Target, the lichenan-specific phosphotransferase enzyme IIB component from Bacillota: MKNIMLMCNAGMSTSVLVRKMERVVEERNLELTIWAISETDFEKNWRKADAILLGPQVNYMKDKVIETVGDNVSVAVIDIVDYGRMNGEKVLDLAISLL

Starting design: SEEEIDRAADPPEAVEARRMIREKIEETKRELAEAEGEGGRDGRREARRLRHRLRLLRLELAFMEWAKRLLRREAEEAAAQ

The predicted pose of the binder on its target:
Amino acid sequence: MKNIMLMCNAGMSTSVLVRKMERVVEERNLELTIWAISETDFEKNWRKADAILLGPQVNYMKDKVIETVGDNVSVAVIDIVDYGRMNGEKVLDLAISLL
Amino acid sequence: SEEEIDRAADPPEAVEARRMIREKIEETKRELAEAEGEGGRDGRREARRLRHRLRLLRLELAFMEWAKRLLRREAEEAAAQ
């Protein structure tokens, strides 16, 4: 079971995106767990993730996140268009490409 | 059409996300007022925590509003093609 973690400032908007992504996981019968955190929860939770997706609003944290997780976890920033549209399928495809 | 541009720029899920953030901001403001009214060491600590949370919520909302403007620009360009 692979764990995909989404992060943004407060974690509110990513909760909607997670629900959209979970629908695609069910439709495709994938073995994935998806969850969202705020930036303040990153340090205590990142070790649970197999891949981390950053909301575009925390793009400035990308280098710090990569430095912290090293080779243990792949990190990518969600495209602003896909995030703004809450496009769960495209964001899930990005997450899968990291696994 | 204006309706097609609005739908492309602002799907229901994005509207829902912004609504949820706005509701949480109002809830957090009420909690902050209670913490400030309580006072003392515990009240001041809670107030600082809630102010930081409000800052993060406001940043998240601002980015969602900016994303909507970006998506609207793209939809208008596509409609003009």
């Amino acid at each position: 079971m692979k764990n995909i973690m989404l992060m943004c400032n407060a974690g509110m908007s990513t909760s909607v995106l997670v629900r959209k992504m979970e629908r695609v996981v069910e439709e495709r019968n994938l073995e994935l767990t998806i969850w969202a955190i705020s930036e303040t929860d990153f340090e205590k939770n990142w070790r649970k993730a197999d891949a981390i997706l950053l909301g575009p609003q925390v793009n400035y944290m990308k280098d710090k996140v990569i430095e912290t997780v090293g080779d243990n976890v792949s990190v990518a920033v969600i495209d602003i268009v896909d995030y703004g549209r809450m496009n769960g399928e495209k964001v899930l495809d990005l997450a899968i490409s990291l696994l | 059409s204006e309706e097609e541009i609005d739908r492309a720029a602002d799907p229901p899920e994005a509207v829902e996300a912004r609504r949820m953030i706005r509701e949480k901001i109002e809830e957090t403001k009420r909690e902050l007022a209670e913490a400030e009214g309580e006072g003392g060491r515990d009240g001041r600590r809670e107030a600082r925590r809630l102010r930081h949370r409000l800052r993060l919520l406001r940043l998240e909302l601002a980015f969602m509003e900016w994303a909507k403007r970006l998506l609207r620009r793209e939809a208008e360009e596509a409609a003009a093609q």

The site comprised the target's N9–S13 segment, the helical residues V16, R19 and K20, and a flank formed by P56, Q57 and I80–M86, with E39 also taking part. The binder, an 81-residue miniprotein, met it mainly through its second and third helices. All structures and effects on binding described here were computed by a structure prediction model and are plausible estimates, not measurements.

In the first trial, A17->K was disfavored by the calculation. The alanine, in the binder's second helix, had rested against target S13 and V16, whereas the lysine variant could not be placed reliably. A long, charged side chain probably did not fit so close to the target.

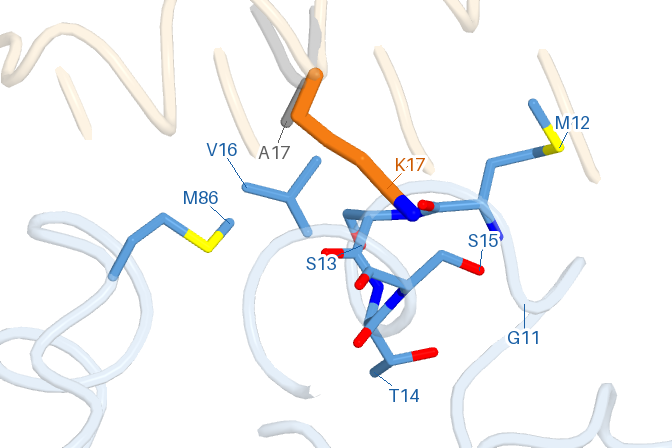
A17->K laid onto the earlier pose near target S13 and V16, with the old side chain gray, the new one orange and target residues blue. Here and below, any dashes link polar atoms that lie close in one sampled model; some don't hold up in repeat predictions, and the text doesn't count them.

The predicted effect of F63->M, in the third helix, was negative. The phenylalanine had lain against target P56 and Q57, and with methionine the complex became uncertain. A flexible chain may have been a poor replacement for a flat ring, which packs well against proline.

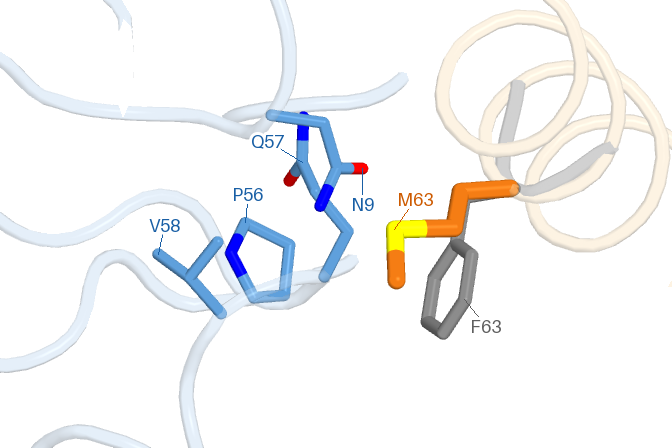
F63->M laid onto the earlier pose, beside target P56 and Q57.

E13->Q was inferior by the score. This second-helix glutamate had touched target M86 and formed a salt bridge with target K20; the variant had no dependable binding mode. Glutamine is similar in size but neutral, suggesting that the charge mattered.

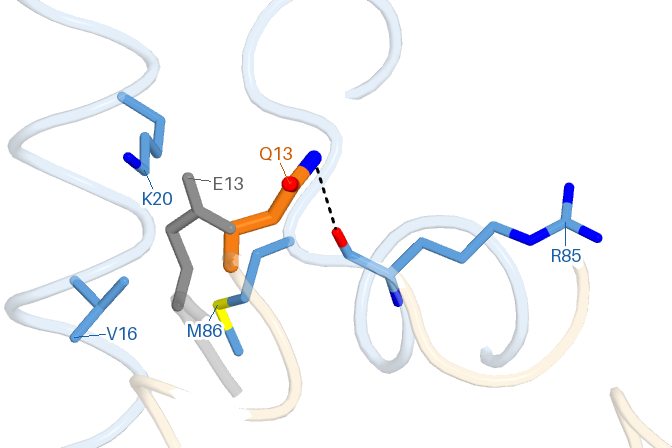
E13->Q with target K20 and M86.

The calculation disfavored L70->Q. The leucine, in the third helix, had covered target I80, and glutamine left the binder's position unresolved. A polar amide was presumably a poor partner for that hydrocarbon side chain.

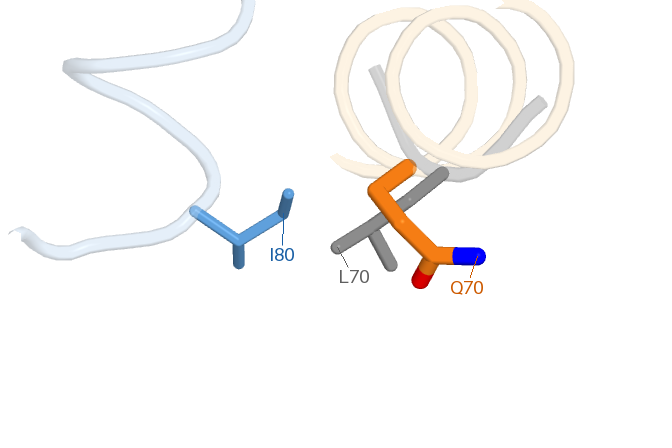
L70->Q beside target I80.

For E16->I, the predicted effect was negative. The second-helix glutamate had paired with target R19, which isoleucine cannot do, and the model no longer docked the binder with confidence.

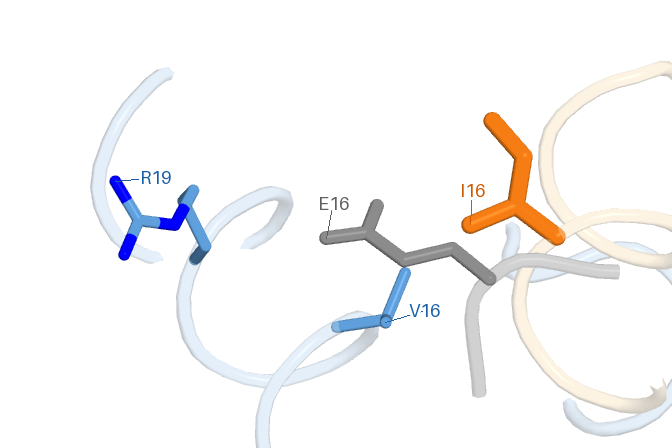
E16->I near target V16 and R19.

E16->D was inferior by the score. No reliable complex emerged, although the charge that had paired with target R19 was retained. Aspartate is shorter than glutamate and, like isoleucine, less suited to a helix, so reach or helix stability may have contributed.

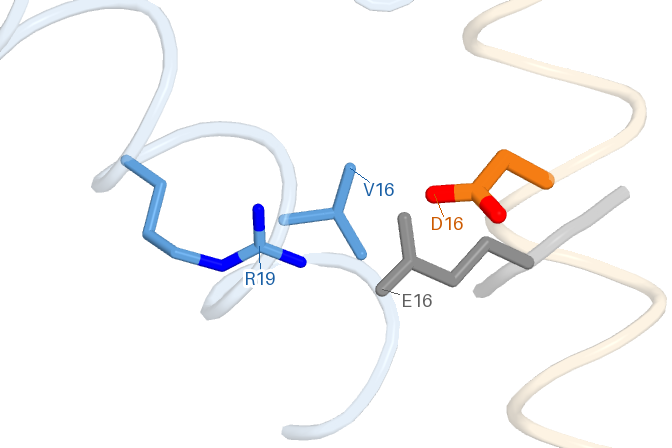
E16->D near target V16 and R19.

L57->Q was disfavored by the calculation. The third-helix leucine had sat against target A10, while the variant's placement was doubtful. That small nonpolar patch apparently suited leucine better than an amide.

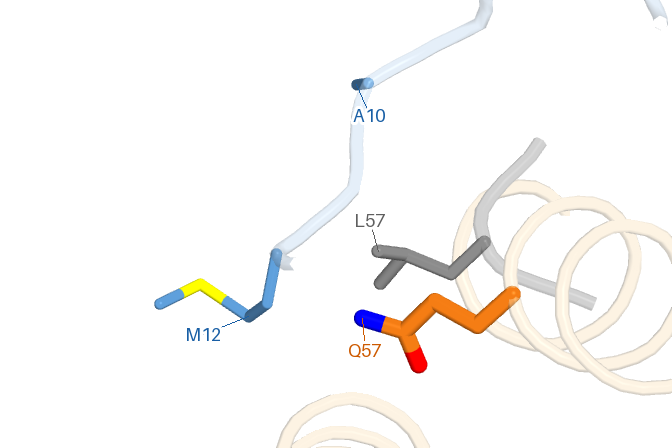
L57->Q with target A10 and M12.

E60->R had a negative predicted effect. From the third helix, the glutamate had hydrogen-bonded to the target backbone from A10 to S13 and to the S13 side chain. Arginine gave no trustworthy arrangement. Such a loop can cradle an anion with its backbone NH groups, and a cation would likely be unwelcome there.

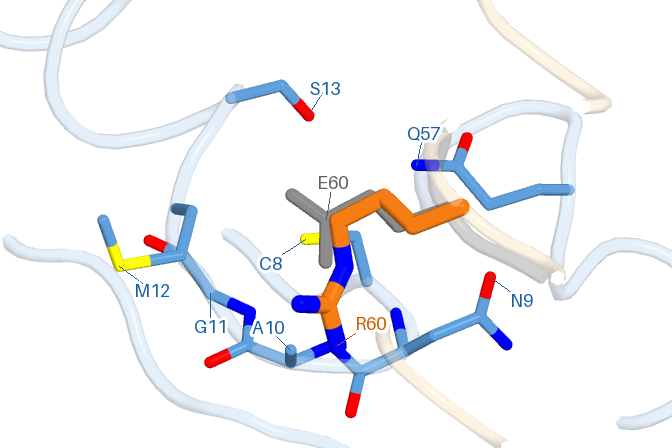
E60->R laid onto the earlier pose, at the target segment C8–S13.

L70->F was superior by the score and became the incumbent. Phenylalanine packed against target I80, as leucine had, while binder L71 lost its contact with target R85. The contacts alone did not explain the gain, although a broader nonpolar face would be consistent with the earlier glutamine result.

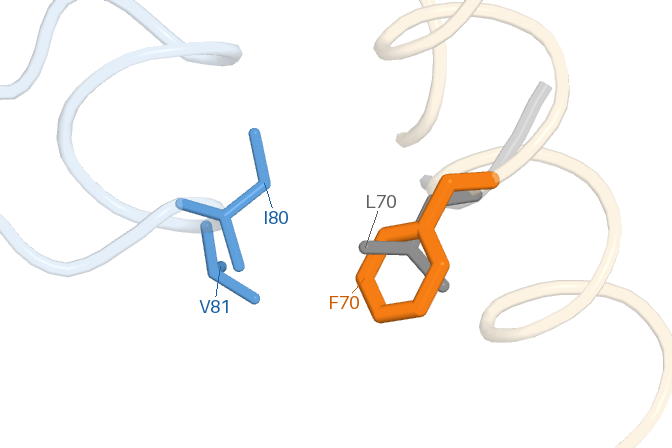
L70->F beside target I80 and V81.

The calculation favored E74->L, which was carried forward with F70. The third-helix glutamate had made no persistent target contact, and the leucine only grazed target V81. Elsewhere, binder I21 came to rest on target M12. Removing a charge beside a nonpolar patch may have helped, as may the added packing at M12.

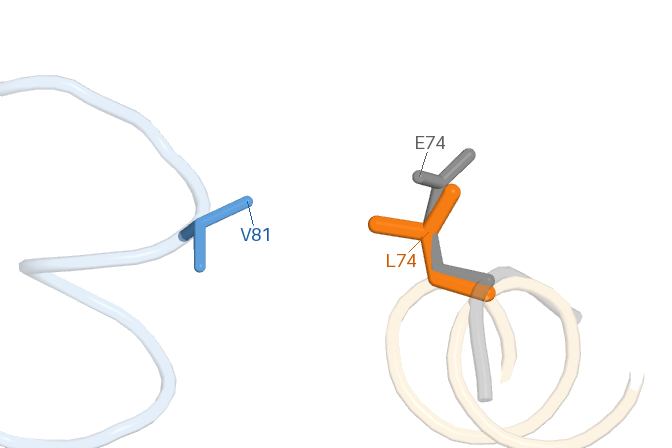
E74->L near target V81.

A8->E, in the first helix, left the score essentially unchanged and was not retained. Both residues hydrogen-bonded to target R85 through their own backbone, an interaction that requires no particular side chain.

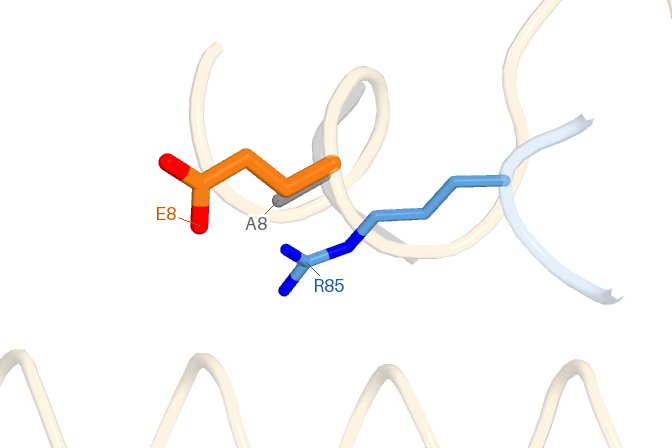
A8->E beside target R85.

The predicted effect of M20->L, in the second helix, was neutral, and the incumbent stood. Methionine had packed against target M12 and V16, which leucine merely brushed. Binder L57 gained contact with M12 as binder I21 lost it, perhaps in compensation. The salt bridge from binder E16 to target R19 also disappeared, so its loss alone may not explain the earlier results at position 16.

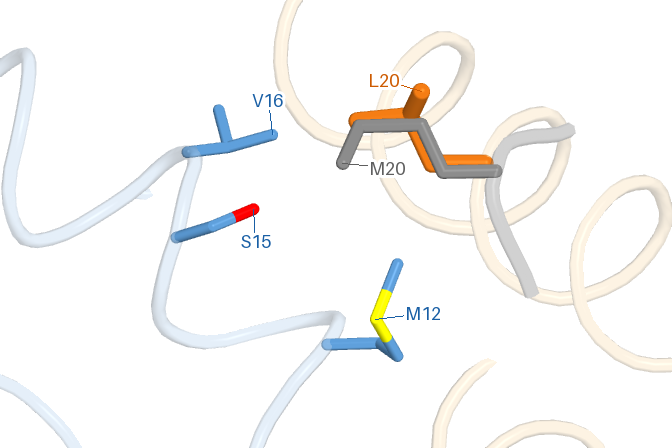
M20->L with target M12, S15 and V16.

I21->K was strongly disfavored by the calculation. The second-helix isoleucine had packed against target M12, whereas lysine made only glancing contact with target A10, M12 and S13. Binder A17 gained contact with target M86, but binder L56 left target E39, and binder E60 lost its hydrogen bonds to the backbone of target A10 and G11. The nearby positive charge may have drawn the glutamate away from the loop.

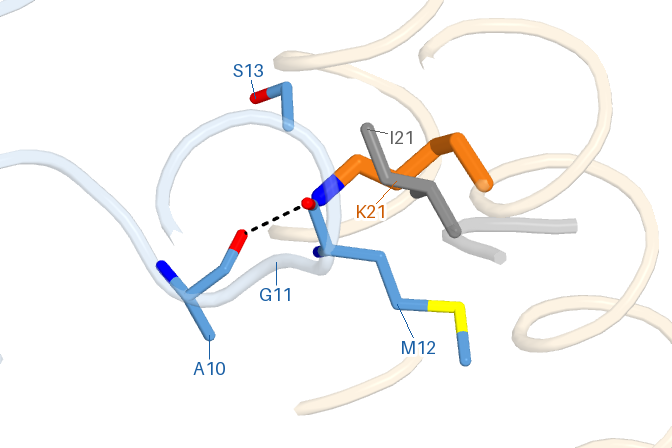
I21->K near the target segment A10–S13.

A67->L had a positive predicted effect and joined F70 and L74 in the incumbent. The third-helix alanine had scarcely reached target I80, while leucine packed against both I80 and target G84. It probably filled space left open beside the glycine. Binder F70 lost its own contact with I80, so leucine appeared to take over part of that surface.

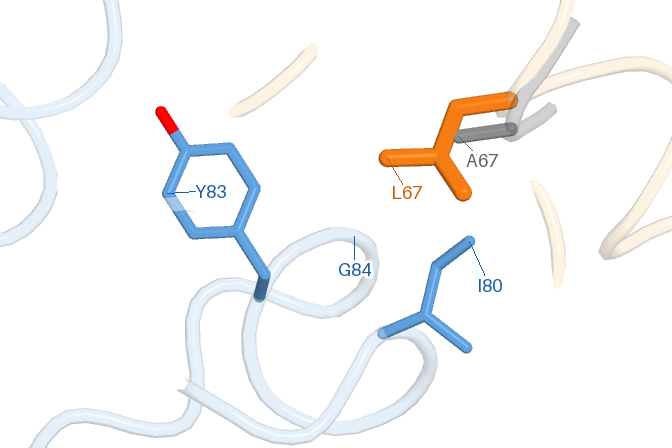
A67->L with target I80, Y83 and G84.

On this new incumbent, M20->L made no appreciable difference to the score and was not kept. Methionine's packing against target M12 and V16 gave way to light contact with those residues and target R19. The position seemed to tolerate either nonpolar side chain.

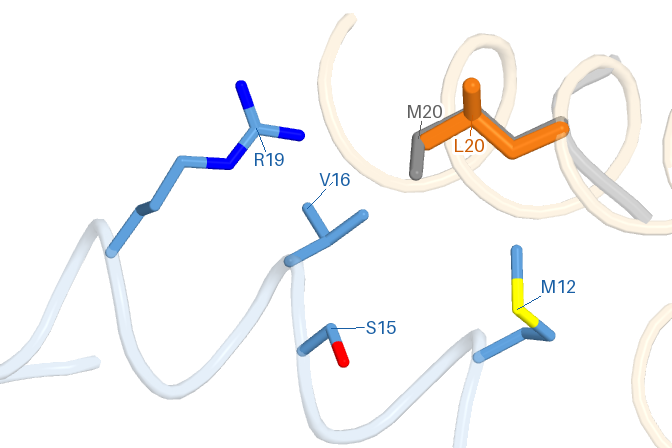
M20->L with target M12, V16 and R19.

L67->K was far inferior by the score. The leucine had fitted against target I80 and G84, and with lysine the model settled on no credible complex. Burying a charge in this nonpolar space was the likely cost.

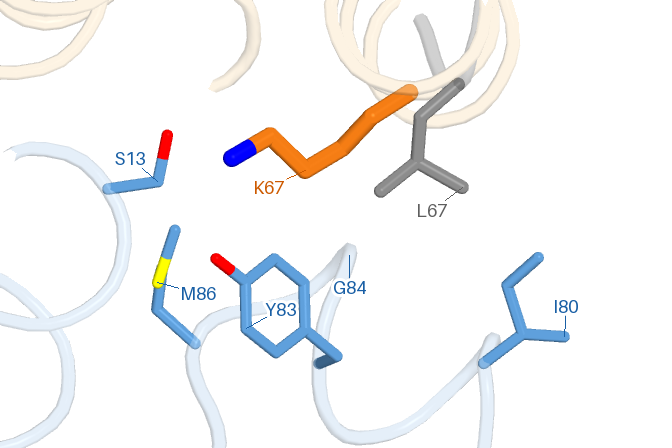
L67->K near target I80, Y83 and G84.

The predicted effect of E60->Y was strongly negative. In the incumbent, the glutamate's hydrogen bonds spanned the target backbone from N9 to S13; with tyrosine, the binder's placement was unreliable. Together with the arginine result, this suggested that the loop needed a compact anion and accepted neither bulky replacement.

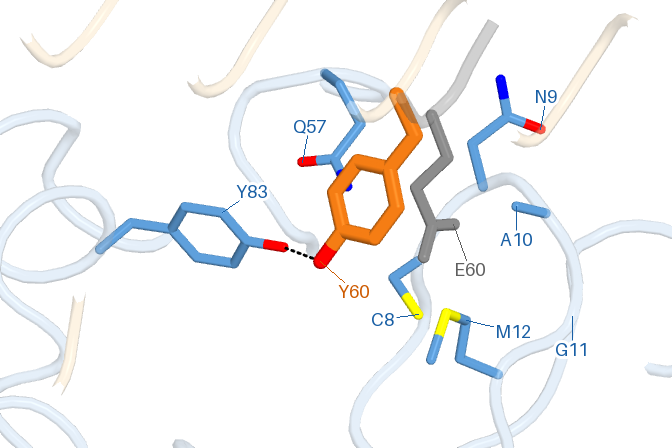
E60->Y at the target segment C8–M12.

A8->E, made on the current incumbent, was neither favored nor disfavored by the calculation and was not adopted. A salt bridge to target R85 replaced the backbone hydrogen bond. An ion pair at the rim, probably exposed to water, may have offered little net benefit.

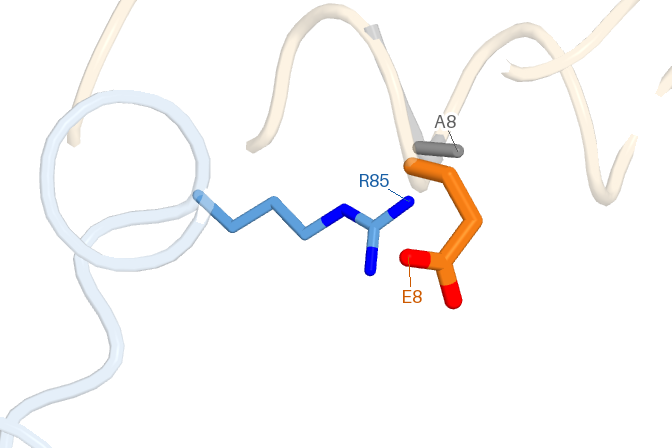
A8->E with target R85.

The best design was therefore A67->L + L70->F + E74->L. It was far superior to the starting design by the score, and its interface was predicted with confidence.

Final design: SEEEIDRAADPPEAVEARRMIREKIEETKRELAEAEGEGGRDGRREARRLRHRLRLLRLELAFMEWLKRFLRRLAEEAAAQ

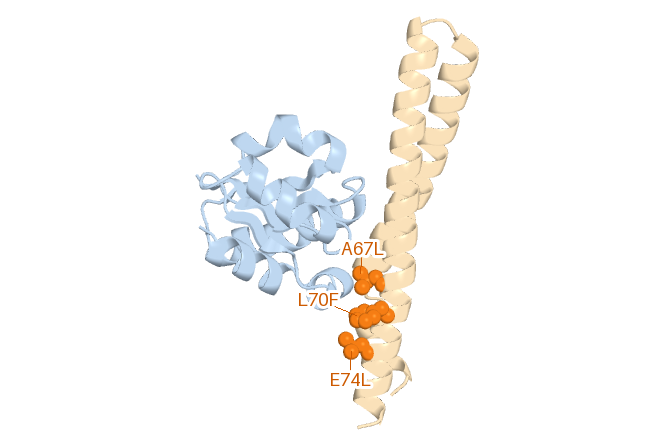
The final complex, with the target pale blue, the binder pale orange and the side chains that differ from the start as orange spheres.

Overall, the predictions favored an acidic anchor surrounded by nonpolar packing. Glutamate at binder position 60 engaged the target's N9–S13 segment, with binder L57 against target A10 and binder I21 against target M12. Binder position 20 accepted methionine or leucine, position 17 preferred small alanine to lysine, and position 63 preferred an aromatic ring against target P56 and Q57. At the edge, glutamates were favored at binder positions 13 and 16, facing target K20 and R19, whereas an added acid facing target R85 brought no gain.

Every improvement came from larger or less polar side chains on the third helix, near target I80, V81 and G84: leucine at binder positions 67 and 74 and phenylalanine at 70. The predictions argued against lysine at binder positions 17, 21 or 67, glutamine at 13, 57 or 70, isoleucine or aspartate at 16, methionine at 63, and bulky or positive replacements for the glutamate at 60.